Mutating a nanobody against gliding motility protein GldC

The target, GldC from Bacteroidota: MSNETNNEIVKSSQIRFNVMLDKENLPVQIQWDADDADVDGLQESKAVILSLWDGLQQNALRIDLWTKDMNVEEMNLFMFQTLSTLGDTYERATNNPELAKEIREFAHHFGYKAEVFGPDHVH

The starting nanobody: QVQLAESGGGLVQPGGSLRLSCSASGGSFSLMDFGWYRQAPGKQRELVASIGALIFGGTNYADSVKGRFTISRDNVEKRVYLEMNNLKPEDTAVYYCNAIDYGEHYWGQGTQVTVSS

The site spanned the target's acidic loop around D36 and D38, strand residues I15 and W32, and a helix carrying D88, E91 and R92. The nanobody's CDR1 and CDR2 met the loop and strands, while residues from all three CDRs and the framework met the helix. Numbering runs sequentially along each chain and follows no antibody scheme. All structures and binding effects here came from computation, not measurement.

Trial 1 made S28R in CDR1, and the modelled chance of binding stayed about the same. Serine had only grazed target D38 and V39, and arginine likewise only brushed target W32 and V39. Binder K78 gained a salt bridge to target D38 while binder S30 lost hydrogen bonds to it, so the changes may have cancelled. The starting sequence remained the working design.

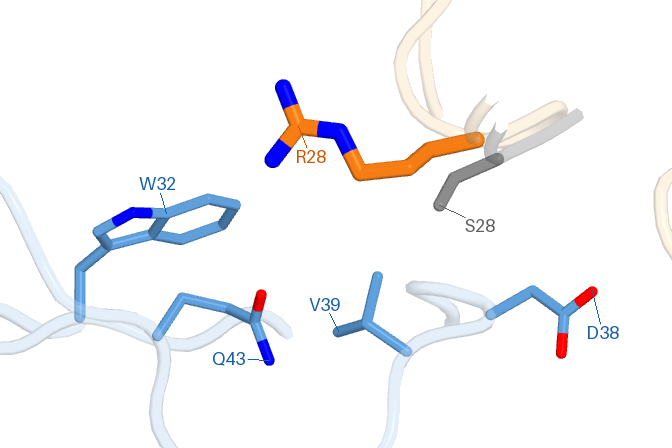
S28R near target W32, D38 and V39, with the old side chain gray, the new one orange and target residues blue. Dashes in these pictures mark polar contacts in a single prediction; some don't hold up in repeat predictions, and the text doesn't count them.

Trial 2 paired F29S in CDR1 with H105R in CDR3, leaving the nanobody less likely to bind, by the model. F29 had lightly touched target D38, while H105 had rested against target D88 and hydrogen bonded to it. Arginine might seem a natural partner for aspartate, but it is longer than histidine and may not have fitted. The variant could not be placed reliably, and neither mutation was kept.

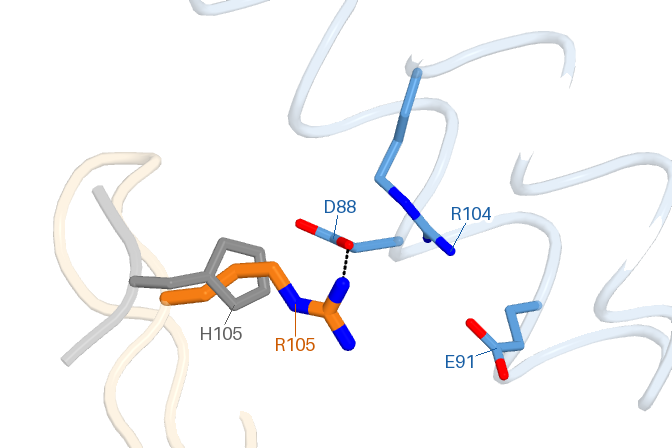
H105R beside target D88 and E91.

With I55K in CDR2 and H105K in CDR3, trial 3 made predicted binding less likely. I55 had lain against target K11 and D36, so a lysine there would face a like charge as well as an opposite one. H105K also removed the histidine that bonded to target D88. Either could have hurt, but no dependable structure emerged, and the pair was dropped.

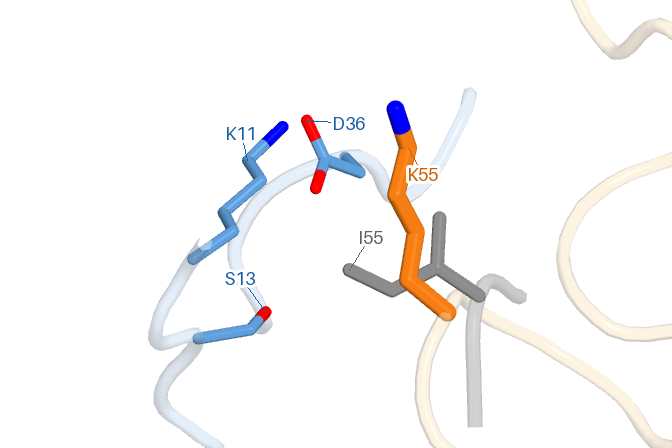
I55K among target K11, S13 and D36.

Trial 4 combined S50Q and L54R in CDR2, and the model judged the result less likely to bind. S50 had sat against target R92, and L54 against target A37. Arginine may have been a poor substitute in that small nonpolar contact despite the acids nearby. The new geometry was uncertain, however, and the working design stood.

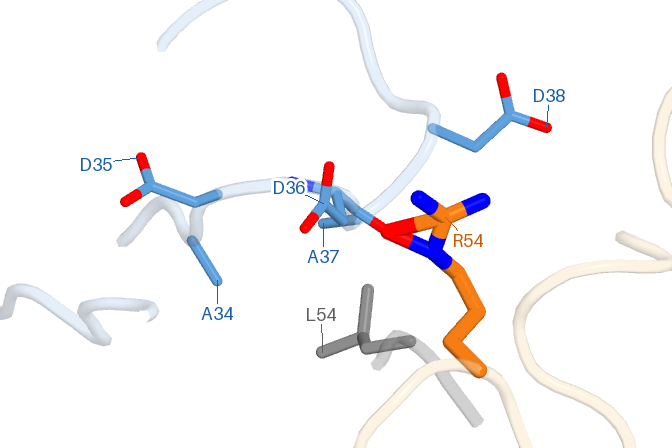
L54R along the target stretch from A34 to D38.

Trial 5 introduced S30A and D33E in CDR1, with little effect on the predicted likelihood of binding. Alanine gave up the serine hydroxyl's hydrogen bonds to target D38, but kept the backbone bond and lay against target A37 and D38. The longer E33 still touched target R92 but lost the salt bridge D33 had made. Those side-chain bonds therefore seemed replaceable, although the pair was not adopted.

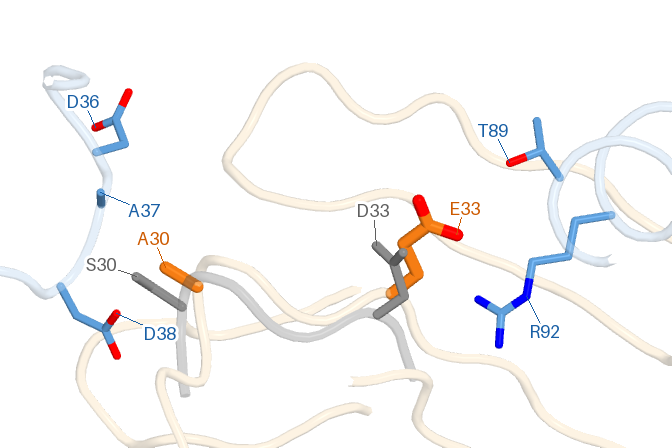
S30A and D33E with target A37, D38 and R92.

After I100T in CDR3, trial 6 came out about as likely to bind as the working design, by the model. Isoleucine had leaned on target D88. The variant with the smaller, polar threonine had no trustworthy pose, so contacts could not explain the apparent tolerance. Isoleucine stayed.

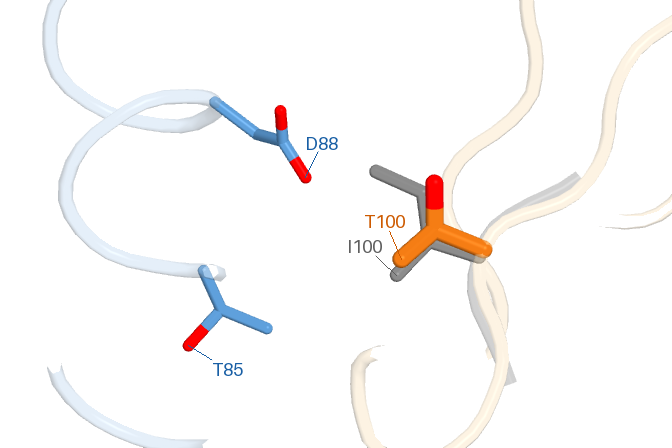
I100T near target T85 and D88.

Trial 7 joined F29V in CDR1 with S50Q in CDR2, and the model found the nanobody more likely to bind. V29 made a backbone hydrogen bond to target D38, which F29 had only skimmed. Q50 lay against target R92 as serine had, offering a longer polar side chain. Neither mutation could take sole credit, though the result suggested that L54R had been the liability in trial 4. Both entered the working design.

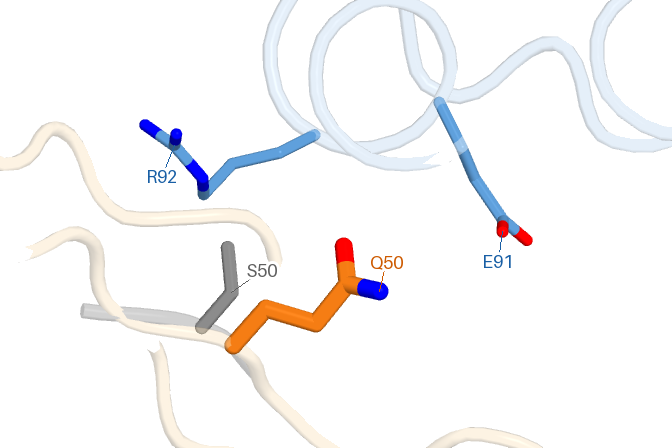
S50Q beside target E91 and R92.

In trial 8, L54Y in CDR2 and D101Y in CDR3 made binding more likely in the model. Where leucine had met only target A37, Y54 spread across target I15, A34, D36 and A37, hydrogen bonding to S13 and the backbone of D35 and D36. A ring tipped with a hydroxyl plausibly suited this mix of nonpolar surface and polar groups. Binder position 101 had no stable contact before or after, while binder D63 gained a hydrogen bond to target N95. The contacts pointed to Y54, but the mutations were not separated, and both were carried forward.

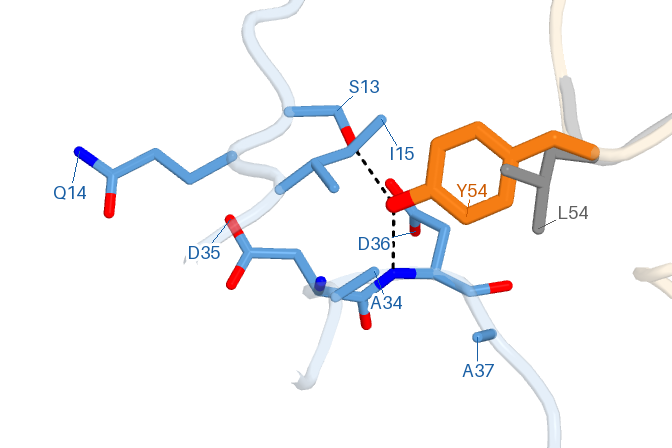
L54Y with target S13, I15 and A34 through A37.

Trial 9 tested S28D in CDR1 with Y102H in CDR3, and predicted binding became far less likely. In the working design, S28 rested against target D38 and Y102 grazed target Q81. Placing an aspartate beside the acidic loop may have caused repulsion, but without a reliable pose the histidine could not be excluded as a cause. Both were discarded.

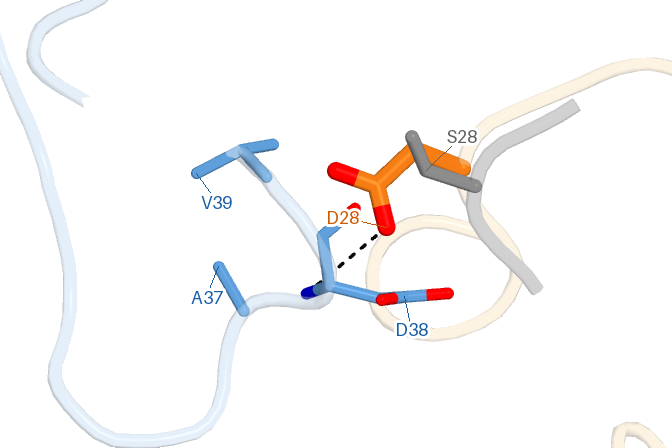
S28D next to target A37, D38 and V39.

Trial 10 made Q50D alone in CDR2, giving a design less likely to bind, by the model. Aspartate kept the contact with target R92 and added a salt bridge to it. However, binder N60 lost its hydrogen bond to the backbone of target E91, and binder Y61 and D63 lost theirs to target N95. The new charge pair apparently did not repay the loss of that framework network, so Q50 stayed.

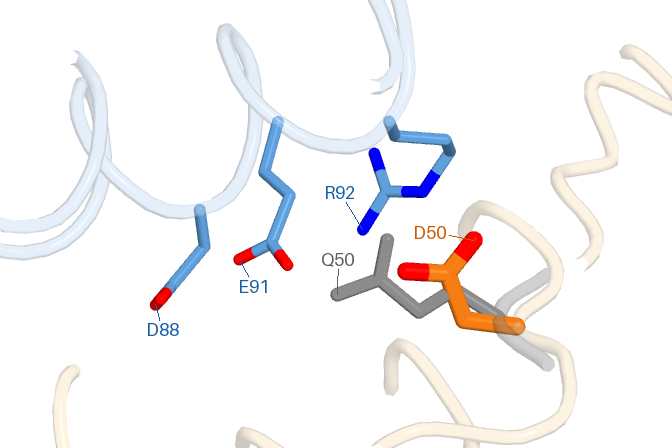
Q50D with target D88, E91 and R92.

Y54D in CDR2 and Y102L in CDR3 came together in trial 11, which the model rated far less likely to bind. Y54D replaced a broadly engaged ring with a short acid near target D35 and D36, probably a poor match in both shape and charge. Y102L removed the ring that had brushed target Q81. The new contacts could not be established, and neither mutation was retained.

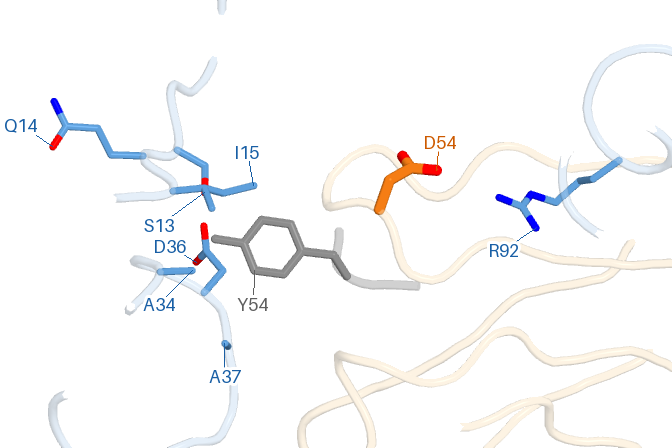
Y54D, laid onto the earlier design's pose, near target S13, I15, D36 and A37.

Trial 12 put Y54R and F56W into CDR2, and the computed likelihood of binding fell sharply. Of the tyrosine's contacts, R54 kept only target A37. W56 reached target S13 as well as I15, which F56 already touched. Meanwhile binder V29 lost its backbone bond to target D38, and binder L31 came away from target W32. As in trial 4, a positive charge near the acidic loop seemed no substitute for fit, although arginine was never tried alone. The working design was unchanged.

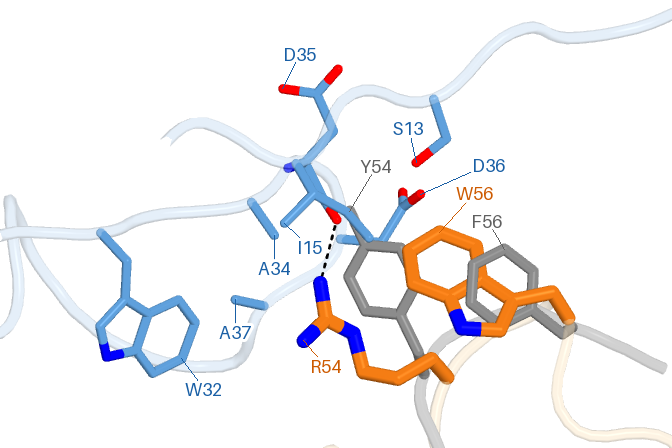
Y54R and F56W with target S13, I15, W32 and A37.

Trial 13 made the single CDR3 mutation Y102W, and the nanobody was more likely to bind, by the model. Tyrosine had grazed target Q81, and tryptophan lightly touched both Q81 and target W32. The larger ring may have covered more surface, but such faint contacts did not fully explain the gain. W102 joined the working design.

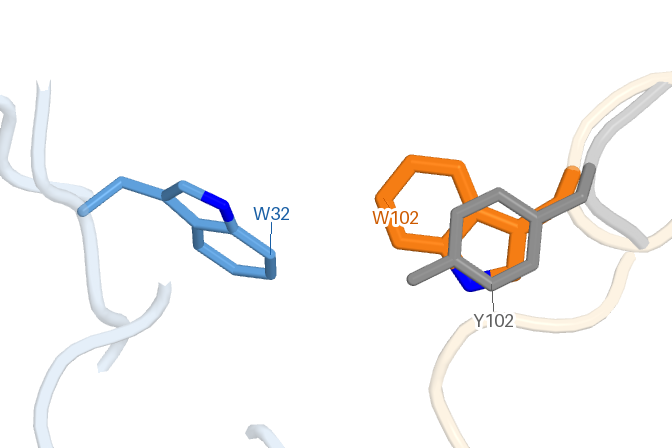
Y102W near target W32.

For trial 14, G58E in CDR2 accompanied W102T in CDR3, and binding was predicted to be less likely. E58 only skimmed target R92, as glycine had, and formed no salt bridge. T102 still brushed target Q81 but no longer reached W32. Binder S28 also lost its hold on target D38, and binder Q50 its hydrogen bond to the backbone of target R92. The result fitted a preference for a large ring at 102, though G58E may have contributed. Neither was kept.

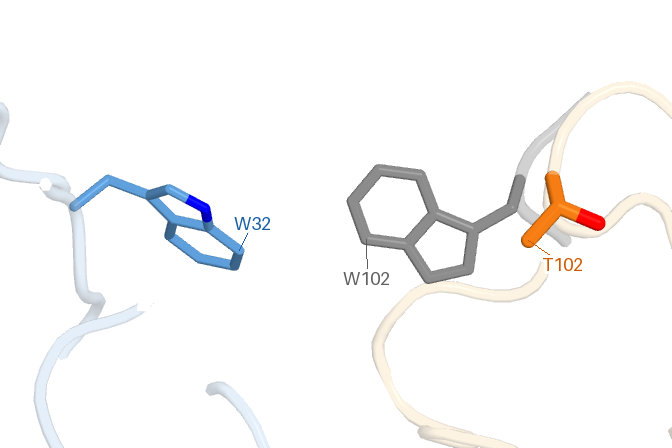
W102T near target W32.

Trial 15 restored the starting residues with V29F in CDR1 and Y54L in CDR2, and the model saw about the same chance of binding. F29 kept the backbone bond to target D38, so that bond did not require valine. L54 retreated to touching target A37 alone. Binder S30 gained contact with target A37 and D38, and binder F56 with target S13, while binder S28 left D38 and binder D33 lost its salt bridge to target R92. The neighbours may have compensated, and the tyrosine's extensive contacts apparently overstated its importance. The working design kept V29 and Y54.

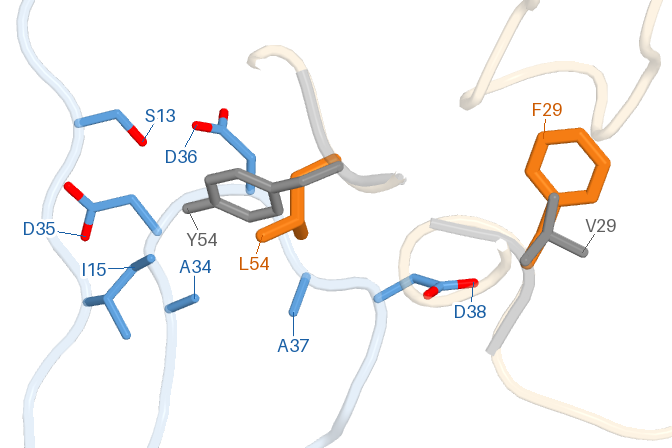
Y54L and V29F with target S13, I15, A37 and D38.

Trial 16 placed G103Q in CDR3 and left the design far less likely to bind, by the model. Glycine had scarcely met target Q81 and T85, whereas glutamine pressed against both, and binder Q50 lost its hydrogen bond to the backbone of target R92. The added side chain may have crowded the helix or disturbed a loop shape that needed glycine, so G103 stayed.

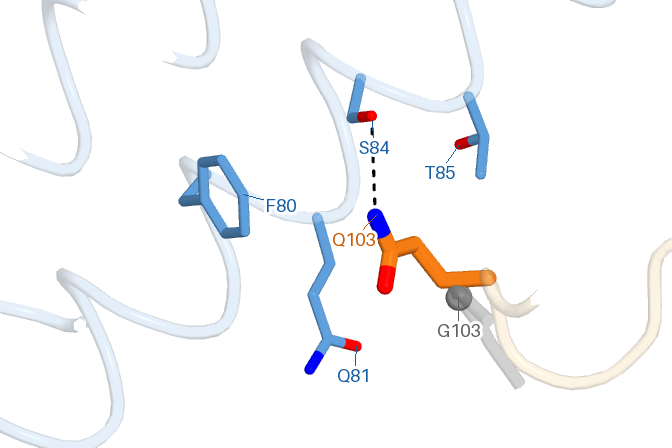
G103Q beside target Q81 and T85.

The best design came from trial 13 and carried F29V, S50Q, L54Y, D101Y and Y102W. Its interface was predicted with confidence, and by the model it was far more likely to bind than the start.

Its sequence: QVQLAESGGGLVQPGGSLRLSCSASGGSVSLMDFGWYRQAPGKQRELVAQIGAYIFGGTNYADSVKGRFTISRDNVEKRVYLEMNNLKPEDTAVYYCNAIYWGEHYWGQGTQVTVSS

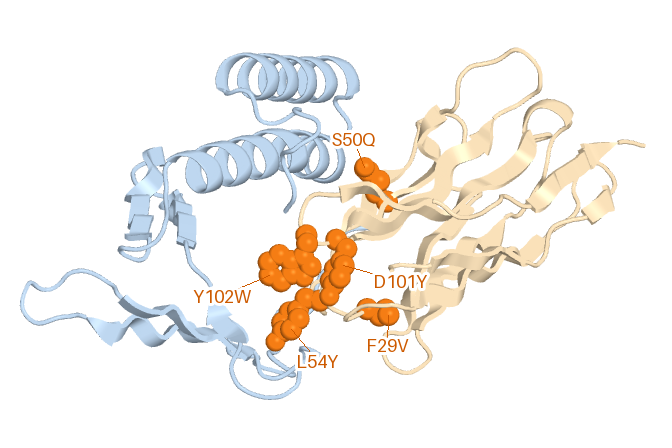
The final complex, with the target pale blue, the binder pale orange and side chains that differ from the start as orange spheres.

At the target's acidic loop and strands, the predictions favored binder residues 28 to 30 hydrogen bonding to target D38, partly through their backbone, with nonpolar L31 against target W32, I55 against target K11 and D36, and F56 against target I15. Binder position 54 suited an uncharged, fairly bulky side chain, either tyrosine or leucine. Along the helix, they favored neutral Q50 against target R92, framework hydrogen bonds from N60, Y61 and D63 to target E91 and N95, and H105 at target D88.

The clearest evidence, from single mutations in the binder, favored glutamine over aspartate at 50, tryptophan over tyrosine at 102, and glycine over glutamine at 103. Paired mutations argued less firmly against an acid at 28, either charge at 54, lysine at 55, smaller residues at 102, and lysine or arginine at 105. On this target, neither an added salt bridge nor extra contact was enough by itself to improve predicted binding.